The target was an alpha-L-rhamnosidase C-terminal domain-containing protein from Roseburia, and the binder was a minibinder of 80 residues. Every structure and every binding effect described here was inferred by computation; none was observed at the bench.

Target sequence: MDCAAGILVNDGKIVIAPQPDQRLGYLHTSYDSPYGKITSGWKYEKNRIVYTFEIPANMTATVRLEGCGPETLKSGSYERVVSL

Starting binder sequence: MSESSDLYLTIIVHFAILGVYEIEFIIELTKNGKISVKIYLKPGKPLSEEEIKEALEIAEEYLKKEKKQMEEIFRAAKSQ

Predicted structure:
Amino acid sequence: MDCAAGILVNDGKIVIAPQPDQRLGYLHTSYDSPYGKITSGWKYEKNRIVYTFEIPANMTATVRLEGCGPETLKSGSYERVVSL
Amino acid sequence: MSESSDLYLTIIVHFAILGVYEIEFIIELTKNGKISVKIYLKPGKPLSEEEIKEALEIAEEYLKKEKKQMEEIFRAAKSQ
Repeated sequence: MDCAAGILVNDGKIVIAPQPDQRLGYLHTSYDSPYGKITSGWKYEKNRIVYTFEIPANMTATVRLEGCGPETLKSGSYERVVSL
Repeated sequence: MSESSDLYLTIIVHFAILGVYEIEFIIELTKNGKISVKIYLKPGKPLSEEEIKEALEIAEEYLKKEKKQMEEIFRAAKSQ
């Protein structure tokens, strides 16, 4: 996966695998598709990285954060915090 | 500003470089496979010539990644 926010949509499946980059302070990506809006973002804070995800209705996503096992999420809005 | 009812996918990427320049890419893919890119820079504090060059190189790196991803998404959709 080769994009900054790590959103990949393939065969109707959503994979979110963000790649934080210290040259940036934050990044937010929005995919606005016929099936709905998919978002993924990350932001460096003092001692943590805050991730946000929005998954459209009637869809699921596999989320892969560094140091975490994969997680399958249903539609909704989510936040995950990872300590540095 | 023109609207297109023939859009298949819009990608909006918003980020900062060096804590100073906020950059927004708006990348649109039409149902006919046309890709267009709009780039917006928001002004920040003054940077040296070297810092500006570094910021532009990072921005280009990210733009290439997003365009490549959009092309792959379109190719996969067409092969269905």

In its modelled pose, the starting binder laid its first strand along a target strand running from Gly25 to Asp32. Backbone hydrogen bonds joined binder Thr10, Ile12, His14 and Leu18 to target Asp32, Ser30, His28 and Arg23. Between them, binder Leu9 and Ile11 rested on target Tyr31, Val13 on Leu27 and Thr29, and Phe15 on Leu24 and Leu27. Binder His14 also reached target Tyr26 with its side chain.

A binder helix covered the neighbouring surface. Its Glu61 formed a salt bridge with target Arg23, Tyr62 sat against Ala4, Leu24 and Leu27 while hydrogen bonding to Asp21, and Gln69 hydrogen bonded to Tyr31 and to the backbone of Ile7. This design was the first running best.

### Variant 1: positions 12 and 15

With the running best as the baseline, proline in place of Ile12 and methionine in place of Phe15 were together predicted to lower affinity for the target. Binder Ile12 had paired through its backbone with target Ser30, and Phe15 had covered target Leu24 and Leu27. The model did not settle on a placement for the variant, so its new contacts are unknown. Proline has no backbone NH to offer a strand, which probably hurt, but the two mutations were not separated. The starting design remained the running best.

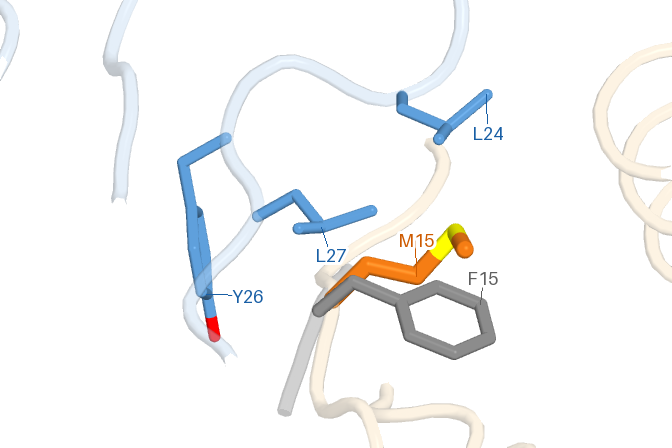
Methionine in place of binder Phe15, with the old side chain in gray, the new one in orange, and target Leu24, Tyr26 and Leu27 in blue. Here and below, any dashes link polar atoms that lie close in one sampled model; only those that persist from model to model count as bonds in the text.

### Variant 2: positions 11 and 77

Once the variant with glutamine in place of Ile11 and phenylalanine in place of Ala77 was adopted, the binder was predicted to hold the target more tightly. Ile11 had only rested on target Tyr31. Gln11 kept that contact and added hydrogen bonds to target Thr29 and Tyr31, while the backbone of binder Ile12 gained one to Thr29. Residue 77 had no steady target contact before or after. A polar side chain probably suited the hydroxyl groups here, though any share owed to Phe77 is unknown. Both mutations were carried forward.

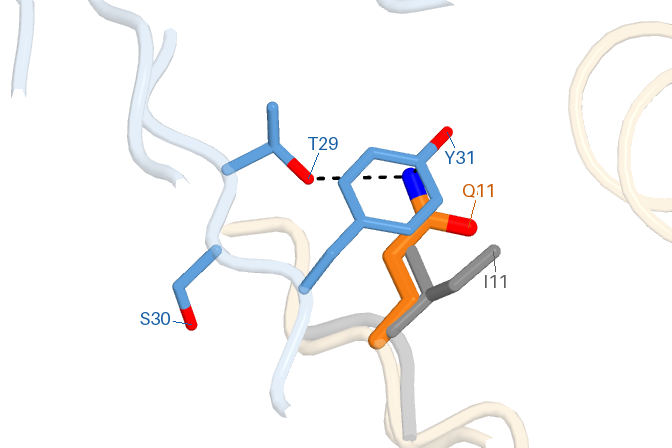
Glutamine in place of binder Ile11, shown with target Thr29, Ser30 and Tyr31.

### Variant 3: positions 12, 14 and 44

The variant with threonine in place of Ile12, glutamate in place of His14 and leucine in place of Gly44 was expected to gain affinity for the target. The contacts did not plainly say why. Thr12 kept the backbone bonds to target Thr29 and Ser30. Glu14 kept its backbone pairing with target His28 but gave up the side-chain contacts His14 had made with Tyr26. Leu44 touched nothing on the target steadily. Elsewhere, binder Ala16 gained backbone pairing with target Gly25, Ile17 met Leu24 and Leu18 met Arg23, while Val13 lost Thr29. These shifts may have offset the loss at Tyr26. All three mutations joined the running best.

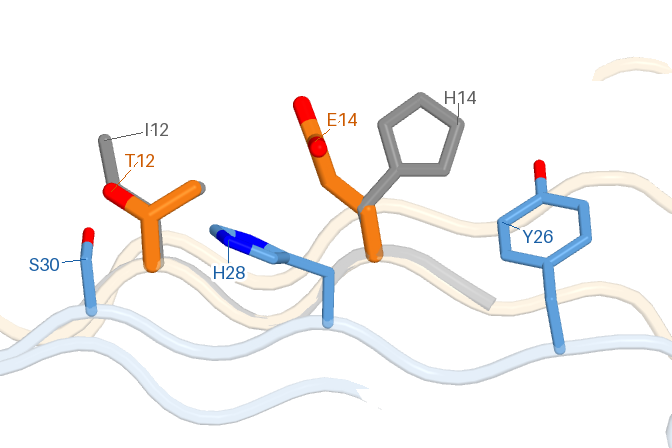
Threonine in place of binder Ile12 and glutamate in place of His14, shown with target Tyr26, His28 and Ser30.

### Variant 4: positions 14 and 58

The model said that methionine in place of Glu14 and valine in place of Ile58 would greatly weaken the interface with the target. Yet the listed contacts were unchanged: residue 14 still paired with target His28 through its backbone, and residue 58 still rested on target Arg23. The mutations removed a charge at 14 and some bulk at 58, but the contacts do not show which mattered. Neither was kept.

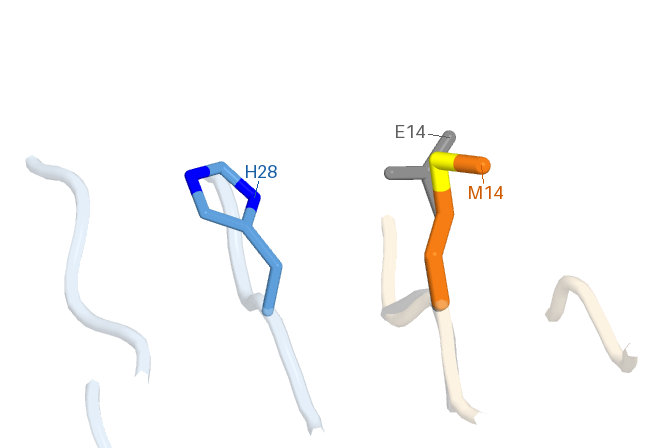
Methionine in place of binder Glu14, shown with target His28.

### Variant 5: positions 8 and 10

With the running best as the baseline, methionine in place of Tyr8 and tyrosine in place of Thr10 were predicted to leave affinity for the target about the same. Binder Tyr8 had sat against target Tyr35; Met8 made only slight contact with Asp32, Ser33 and Pro34. Tyr10 kept the backbone pairing with target Asp32 and added side-chain contact with it. Binder Ile17 lost its touch on Leu24. The gain at 10 may have balanced the losses. The running best stood unchanged.

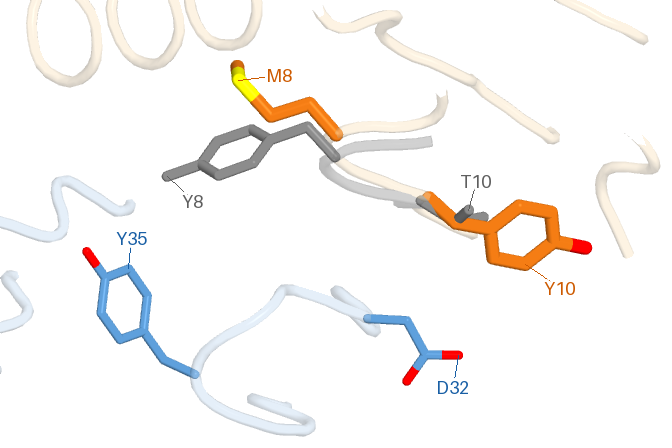
Tyrosine in place of binder Thr10 and methionine in place of Tyr8, shown with target Asp32 and Tyr35.

### Variant 6: positions 13, 18 and 69

Once the variant with alanine in place of Val13, isoleucine in place of Leu18 and arginine in place of Gln69 was modelled, the binder was predicted to hold the target far more loosely. Ala13 traded contact with target Leu27 for Thr29. Ile18 lost its backbone bond to Arg23 and kept only Gly25 of its former neighbours. Arg69 lost the hydrogen bond to the backbone of target Ile7 and rested on Ala5 instead. Binder Tyr62 and Glu66 also lost contacts with Ala4, though Ile58 gained Leu24. So many lost contacts fit the drop, without assigning it to one mutation. None was retained.

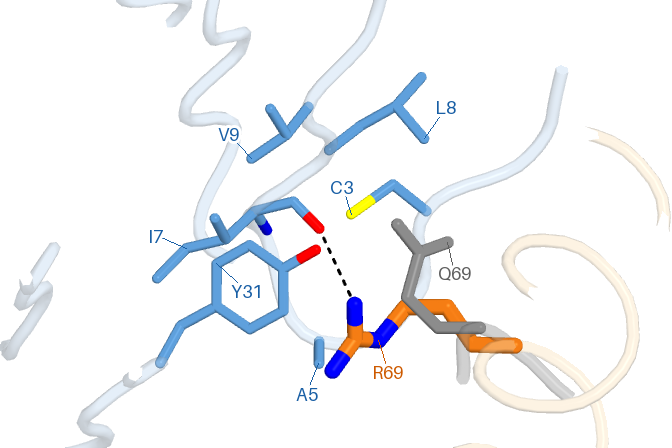
Arginine in place of binder Gln69, shown with target Cys3, Ala5, Ile7, Leu8, Val9 and Tyr31.

### Variant 7: positions 9, 62 and 68

The variant with methionine in place of Leu9, aspartate in place of Tyr62 and methionine in place of Lys68 was expected to lose much of its affinity for the target. Met9 still rested on target Tyr31 and Ser33, and residue 68 had no steady contact either way. The visible change was at 62: Tyr62 had covered target Ala4, Asp21, Leu24 and Leu27 and hydrogen bonded to Asp21, whereas Asp62 only grazed Ala4 and Leu27. A small, negatively charged side chain was probably a poor fit beside leucines and another aspartate. The running best was not altered.

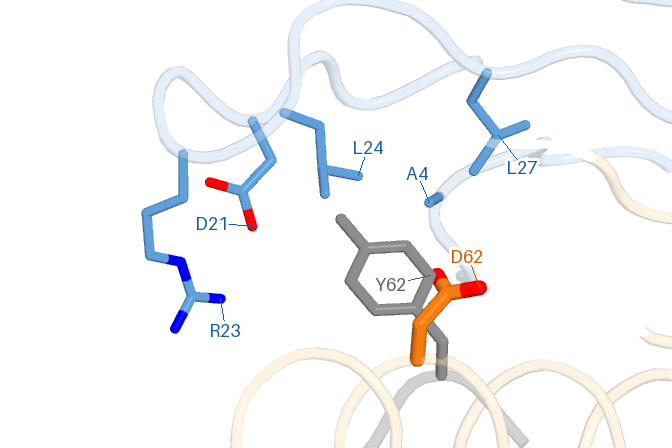
Aspartate in place of binder Tyr62, shown with target Ala4, Asp21, Arg23, Leu24 and Leu27.

### Variant 8: positions 12 and 15

The model said that alanine in place of Thr12 and leucine in place of Phe15 would leave the interface with the target about as strong. Ala12 kept the backbone bonds to target Thr29 and Ser30, and Leu15 still covered Leu24 and Leu27. Binder Leu18 exchanged its contacts with Arg23 and Leu24 for one with Tyr26. Leucine is nonpolar like phenylalanine, which may be why position 15 tolerated it. The mutations were not carried forward.

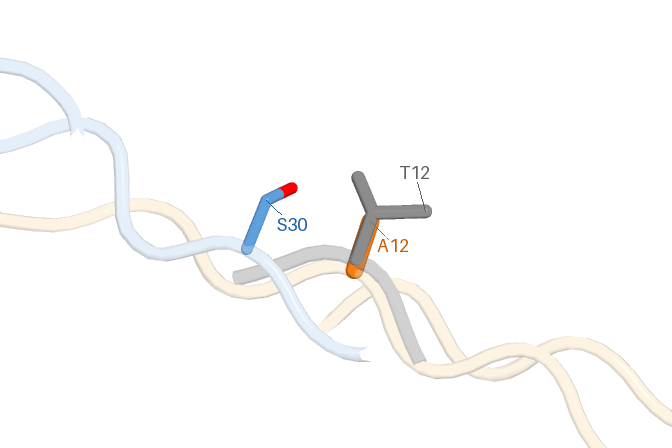
Alanine in place of binder Thr12, shown with target Ser30.

### Variant 9: positions 12 and 16

With the running best as the baseline, glutamine in place of Thr12 and histidine in place of Ala16 were predicted to lower affinity for the target. Both residues kept their listed contacts: position 12 its backbone bonds to target Thr29 and Ser30, position 16 its backbone pairing with Gly25 and Tyr26 and its contact with the Tyr26 side chain. The contacts therefore leave the loss unexplained. Thr12 and Ala16 stayed in the running best.

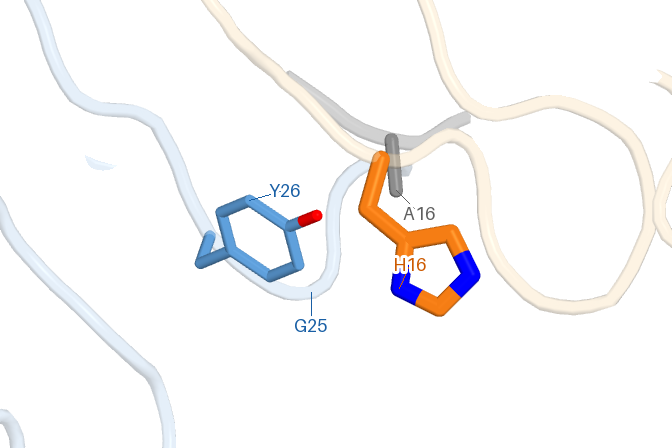
Histidine in place of binder Ala16, shown with target Gly25 and Tyr26.

### Variant 10: positions 18 and 62

Once the variant with tyrosine in place of Leu18 and leucine in place of Tyr62 was modelled, the binder was predicted to hold the target more loosely. Tyr18 kept its backbone bond to target Arg23 and its contact there, but lost Leu24 and Gly25. Leu62 kept Leu24 alone, giving up Ala4, Leu27 and both contacts with Asp21. Leucine cannot replace the tyrosine's hydrogen bond, a likely part of the loss. The running best was kept as it was.

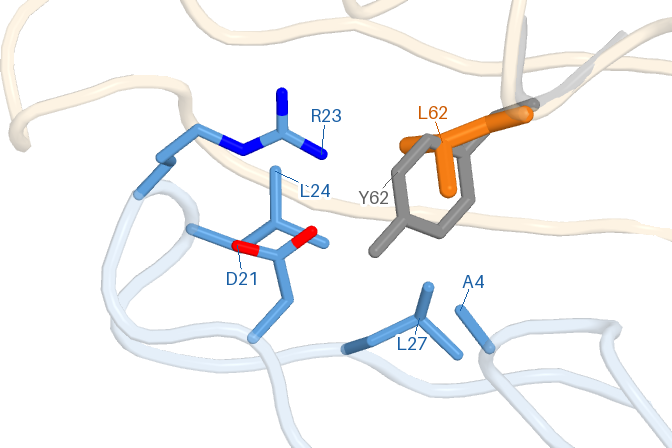
Leucine in place of binder Tyr62, shown with target Ala4, Asp21, Arg23, Leu24 and Leu27.

### Variant 11: positions 16 and 66

The variant with glutamate in place of Ala16 and arginine in place of Glu66 was expected to gain affinity for the target. Glu16 preserved the backbone pairing with target Gly25 and Tyr26 and the contact with Tyr26. Glu66 had touched Cys3 and hydrogen bonded to the backbone of Ala4; Arg66 instead hydrogen bonded to Thr29. Binder Gln11 now rested on Thr29 rather than hydrogen bonding to it, and the backbone bond from Thr12 to Thr29 disappeared, as did Ile17's contact with Leu24. The long, polar arginine may have helped by reaching Thr29, but the two mutations were not tested apart. Both entered the running best.

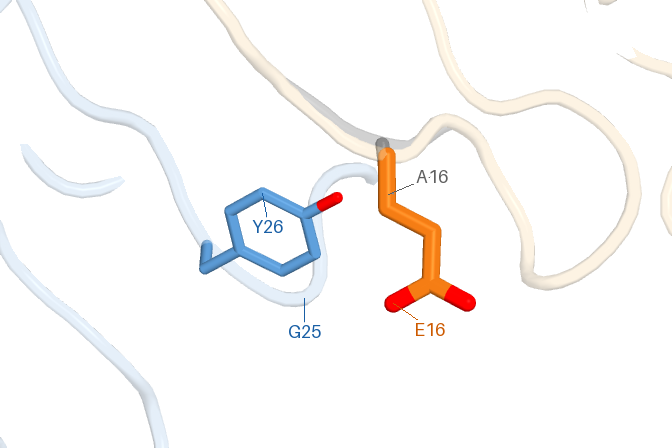
Glutamate in place of binder Ala16, shown with target Gly25 and Tyr26.

### Variant 12: positions 14, 58 and 61

The model said that tryptophan in place of Glu14, serine in place of Ile58 and valine in place of Glu61 would greatly weaken the interface with the target. Glu14 had paired with target His28 through its backbone, while Ile58 and Glu61 had both engaged Arg23, the latter by a salt bridge. The variant's placement was too uncertain to read new contacts from. Uncharged valine cannot form that salt bridge, a plausible contributor. None of the three was kept.

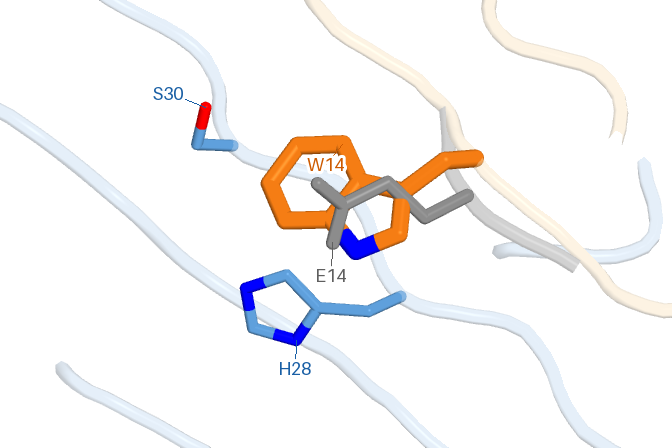
Tryptophan in place of binder Glu14, shown with target His28 and Ser30.

### Variant 13: positions 17 and 73

With the running best as the baseline, valine in place of Ile17 and valine in place of Ile73 were predicted to keep affinity for the target at about its former level. Val17 made the same light contact with target Arg23 and Leu24 as Ile17 had. Val73 lost a similarly light touch on Ile7 and Tyr31. With so little contact to begin with, trimming these side chains probably cost little. The running best stayed in place.

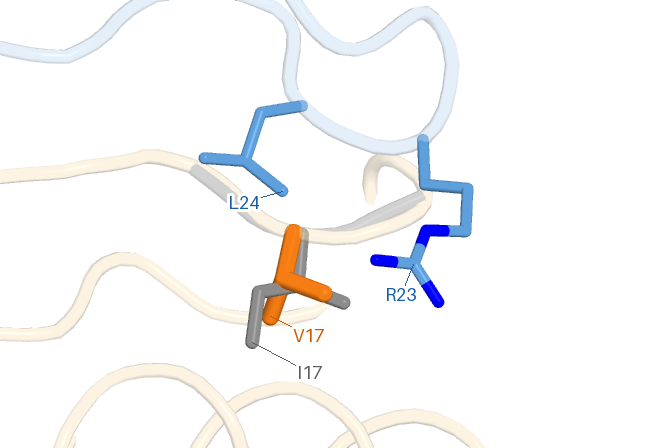
Valine in place of binder Ile17, shown with target Arg23 and Leu24.

### Variant 14: positions 11, 22 and 62

Once the variant with phenylalanine in place of Gln11, leucine in place of Glu22 and leucine in place of Tyr62 was modelled, the binder was predicted to hold the target far more loosely. Before the change, Gln11 rested on target Thr29 and Tyr31, Glu22 lightly met Tyr26, and Tyr62 joined a hydrogen bond to Asp21 with contacts on Leu24 and Leu27. No reliable pose emerged afterwards. All three replacements were nonpolar, so lost polar character may have contributed. The mutations were dropped.

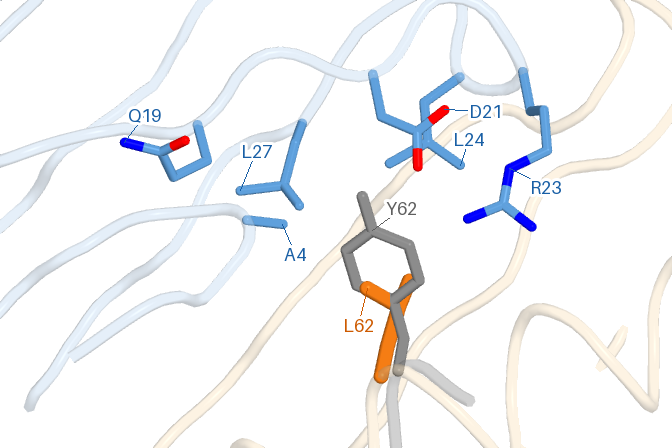
Leucine in place of binder Tyr62, shown with target Ala4, Gln19, Asp21, Arg23, Leu24 and Leu27.

### Variant 15: positions 14, 18 and 62

The variant with valine in place of Glu14, asparagine in place of Leu18 and glutamate in place of Tyr62 was expected to lose affinity for the target. Val14 kept its backbone pairing with target His28. Asn18 lost the backbone bond to Arg23 and only brushed it, and Glu62 lost the bond to Asp21 and made slight contact with Leu24 and Leu27. Binder Glu22 gained a hydrogen bond to Tyr26, evidently not enough to compensate. A negative charge near target Asp21 was probably unfavourable. The running best did not change.

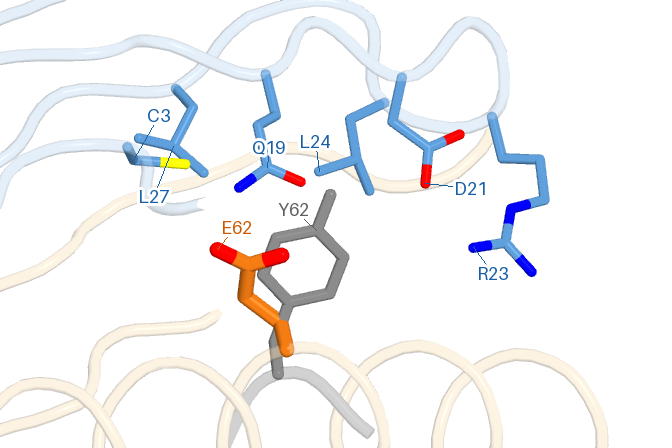
Glutamate in place of binder Tyr62, shown with target Cys3, Gln19, Asp21, Arg23, Leu24 and Leu27.

### Variant 16: positions 14, 15 and 65

The model said that leucine in place of Glu14, tyrosine in place of Phe15 and tyrosine in place of Lys65 would greatly weaken the interface with the target. Leu14 kept the backbone pairing with target His28, and residue 65 had no steady contact before or after. Tyr15 kept Leu27 but lost Leu24. Binder Tyr62 also lost Leu27, and Arg66 lost its bond to Thr29. New contacts from Val13, Glu16 and Ile17 did not offset this. The added hydroxyl at 15 may have suited the leucines poorly. The earlier residues remained.

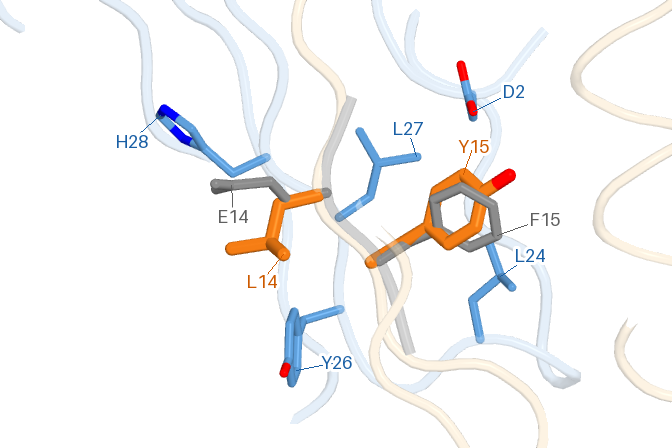
Tyrosine in place of binder Phe15 and leucine in place of Glu14, shown with target Asp2, Leu24, Tyr26, Leu27 and His28.

### Variant 17: positions 69 and 73

With the running best as the baseline, arginine in place of Gln69 and valine in place of Ile73 were predicted to lower affinity for the target by a large margin. Gln69 had hydrogen bonded to target Tyr31; Arg69 only skimmed Ala4, Ala5, Gly6 and Tyr31. Arg66 lost its bond to Thr29 as well. Valine at 73 had been part of a neutral pair in Variant 13, so suspicion falls on the larger, charged arginine, though it was not tested alone. Neither mutation was adopted.

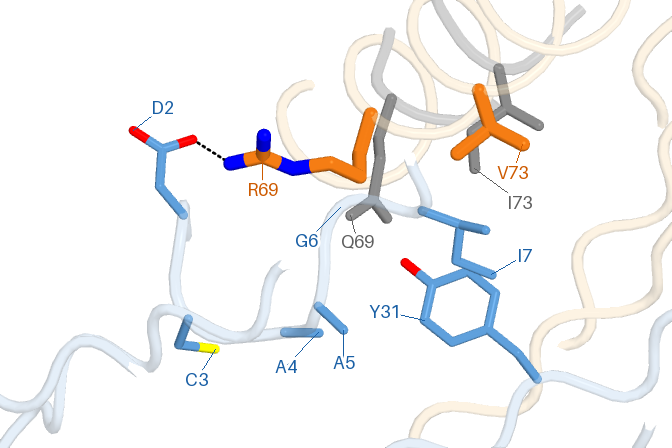
Arginine in place of binder Gln69 and valine in place of Ile73, shown with target Asp2, Cys3, Ala4, Ala5, Gly6, Ile7 and Tyr31.

### Variant 18: positions 14, 17 and 69

Once the variant with histidine in place of Glu14, glutamine in place of Ile17 and histidine in place of Gln69 was modelled, the binder was predicted to hold the target far more loosely. Glu14 had paired with target His28 through its backbone, Ile17 had lightly met Arg23 and Leu24, and Gln69 had hydrogen bonded to Tyr31. The variant's own pose was unresolved, so the contacts cannot explain the result. The running best was left intact.

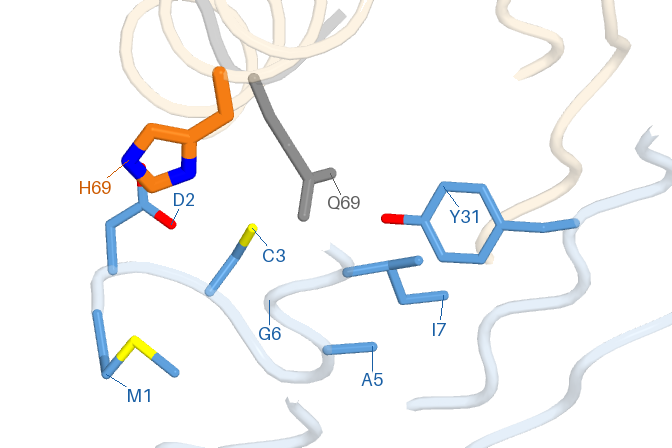
Histidine in place of binder Gln69, with the variant laid onto the earlier design's pose and target Met1, Asp2, Cys3, Ala5, Gly6, Ile7 and Tyr31 drawn.

### The overall best

The overall best was the design adopted at Variant 11. It combined Gln11, Thr12, Glu14, Glu16, Leu44, Arg66 and Phe77, and was predicted to bind far better than the starting design.

Final binder sequence: MSESSDLYLTQTVEFEILGVYEIEFIIELTKNGKISVKIYLKPLKPLSEEEIKEALEIAEEYLKKRKKQMEEIFRAFKSQ

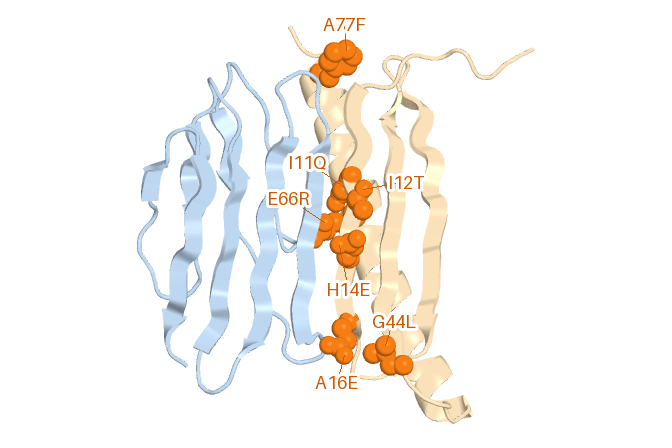
The whole final complex, with the target in pale blue, the binder in pale orange, and the side chains that differ from the start as orange spheres.

### What this target wants from a binder

The predictions favored a binder strand paired through its backbone with the target strand from Gly25 to Asp32. Along it, they favored a polar glutamine at 11, near target Thr29 and Tyr31, and a nonpolar side chain at 15, over Leu24 and Leu27. Phenylalanine or leucine served at 15; methionine and tyrosine appeared only in losing combinations. Threonine or alanine was accepted at 12, while proline is best avoided within the strand.

Glutamate was favored at 14 and 16, although its benefit was never isolated. Every replacement of Glu14 came in a losing set, yet the residue's listed contacts ran only through its backbone, so the reason remains open.

On the helix, the predictions favored tyrosine at 62, which combines contact with Leu24 and Leu27 and a hydrogen bond to Asp21. Leucine, aspartate and glutamate there all accompanied losses. They also favored glutamate at 61 to pair with target Arg23, glutamine at 69 near Tyr31, and, more tentatively, arginine at 66 to reach Thr29. Arginine or histidine at 69 is best avoided. Positions 8, 10, 17 and 73 looked more forgiving, at least for the paired changes that left predicted affinity about level.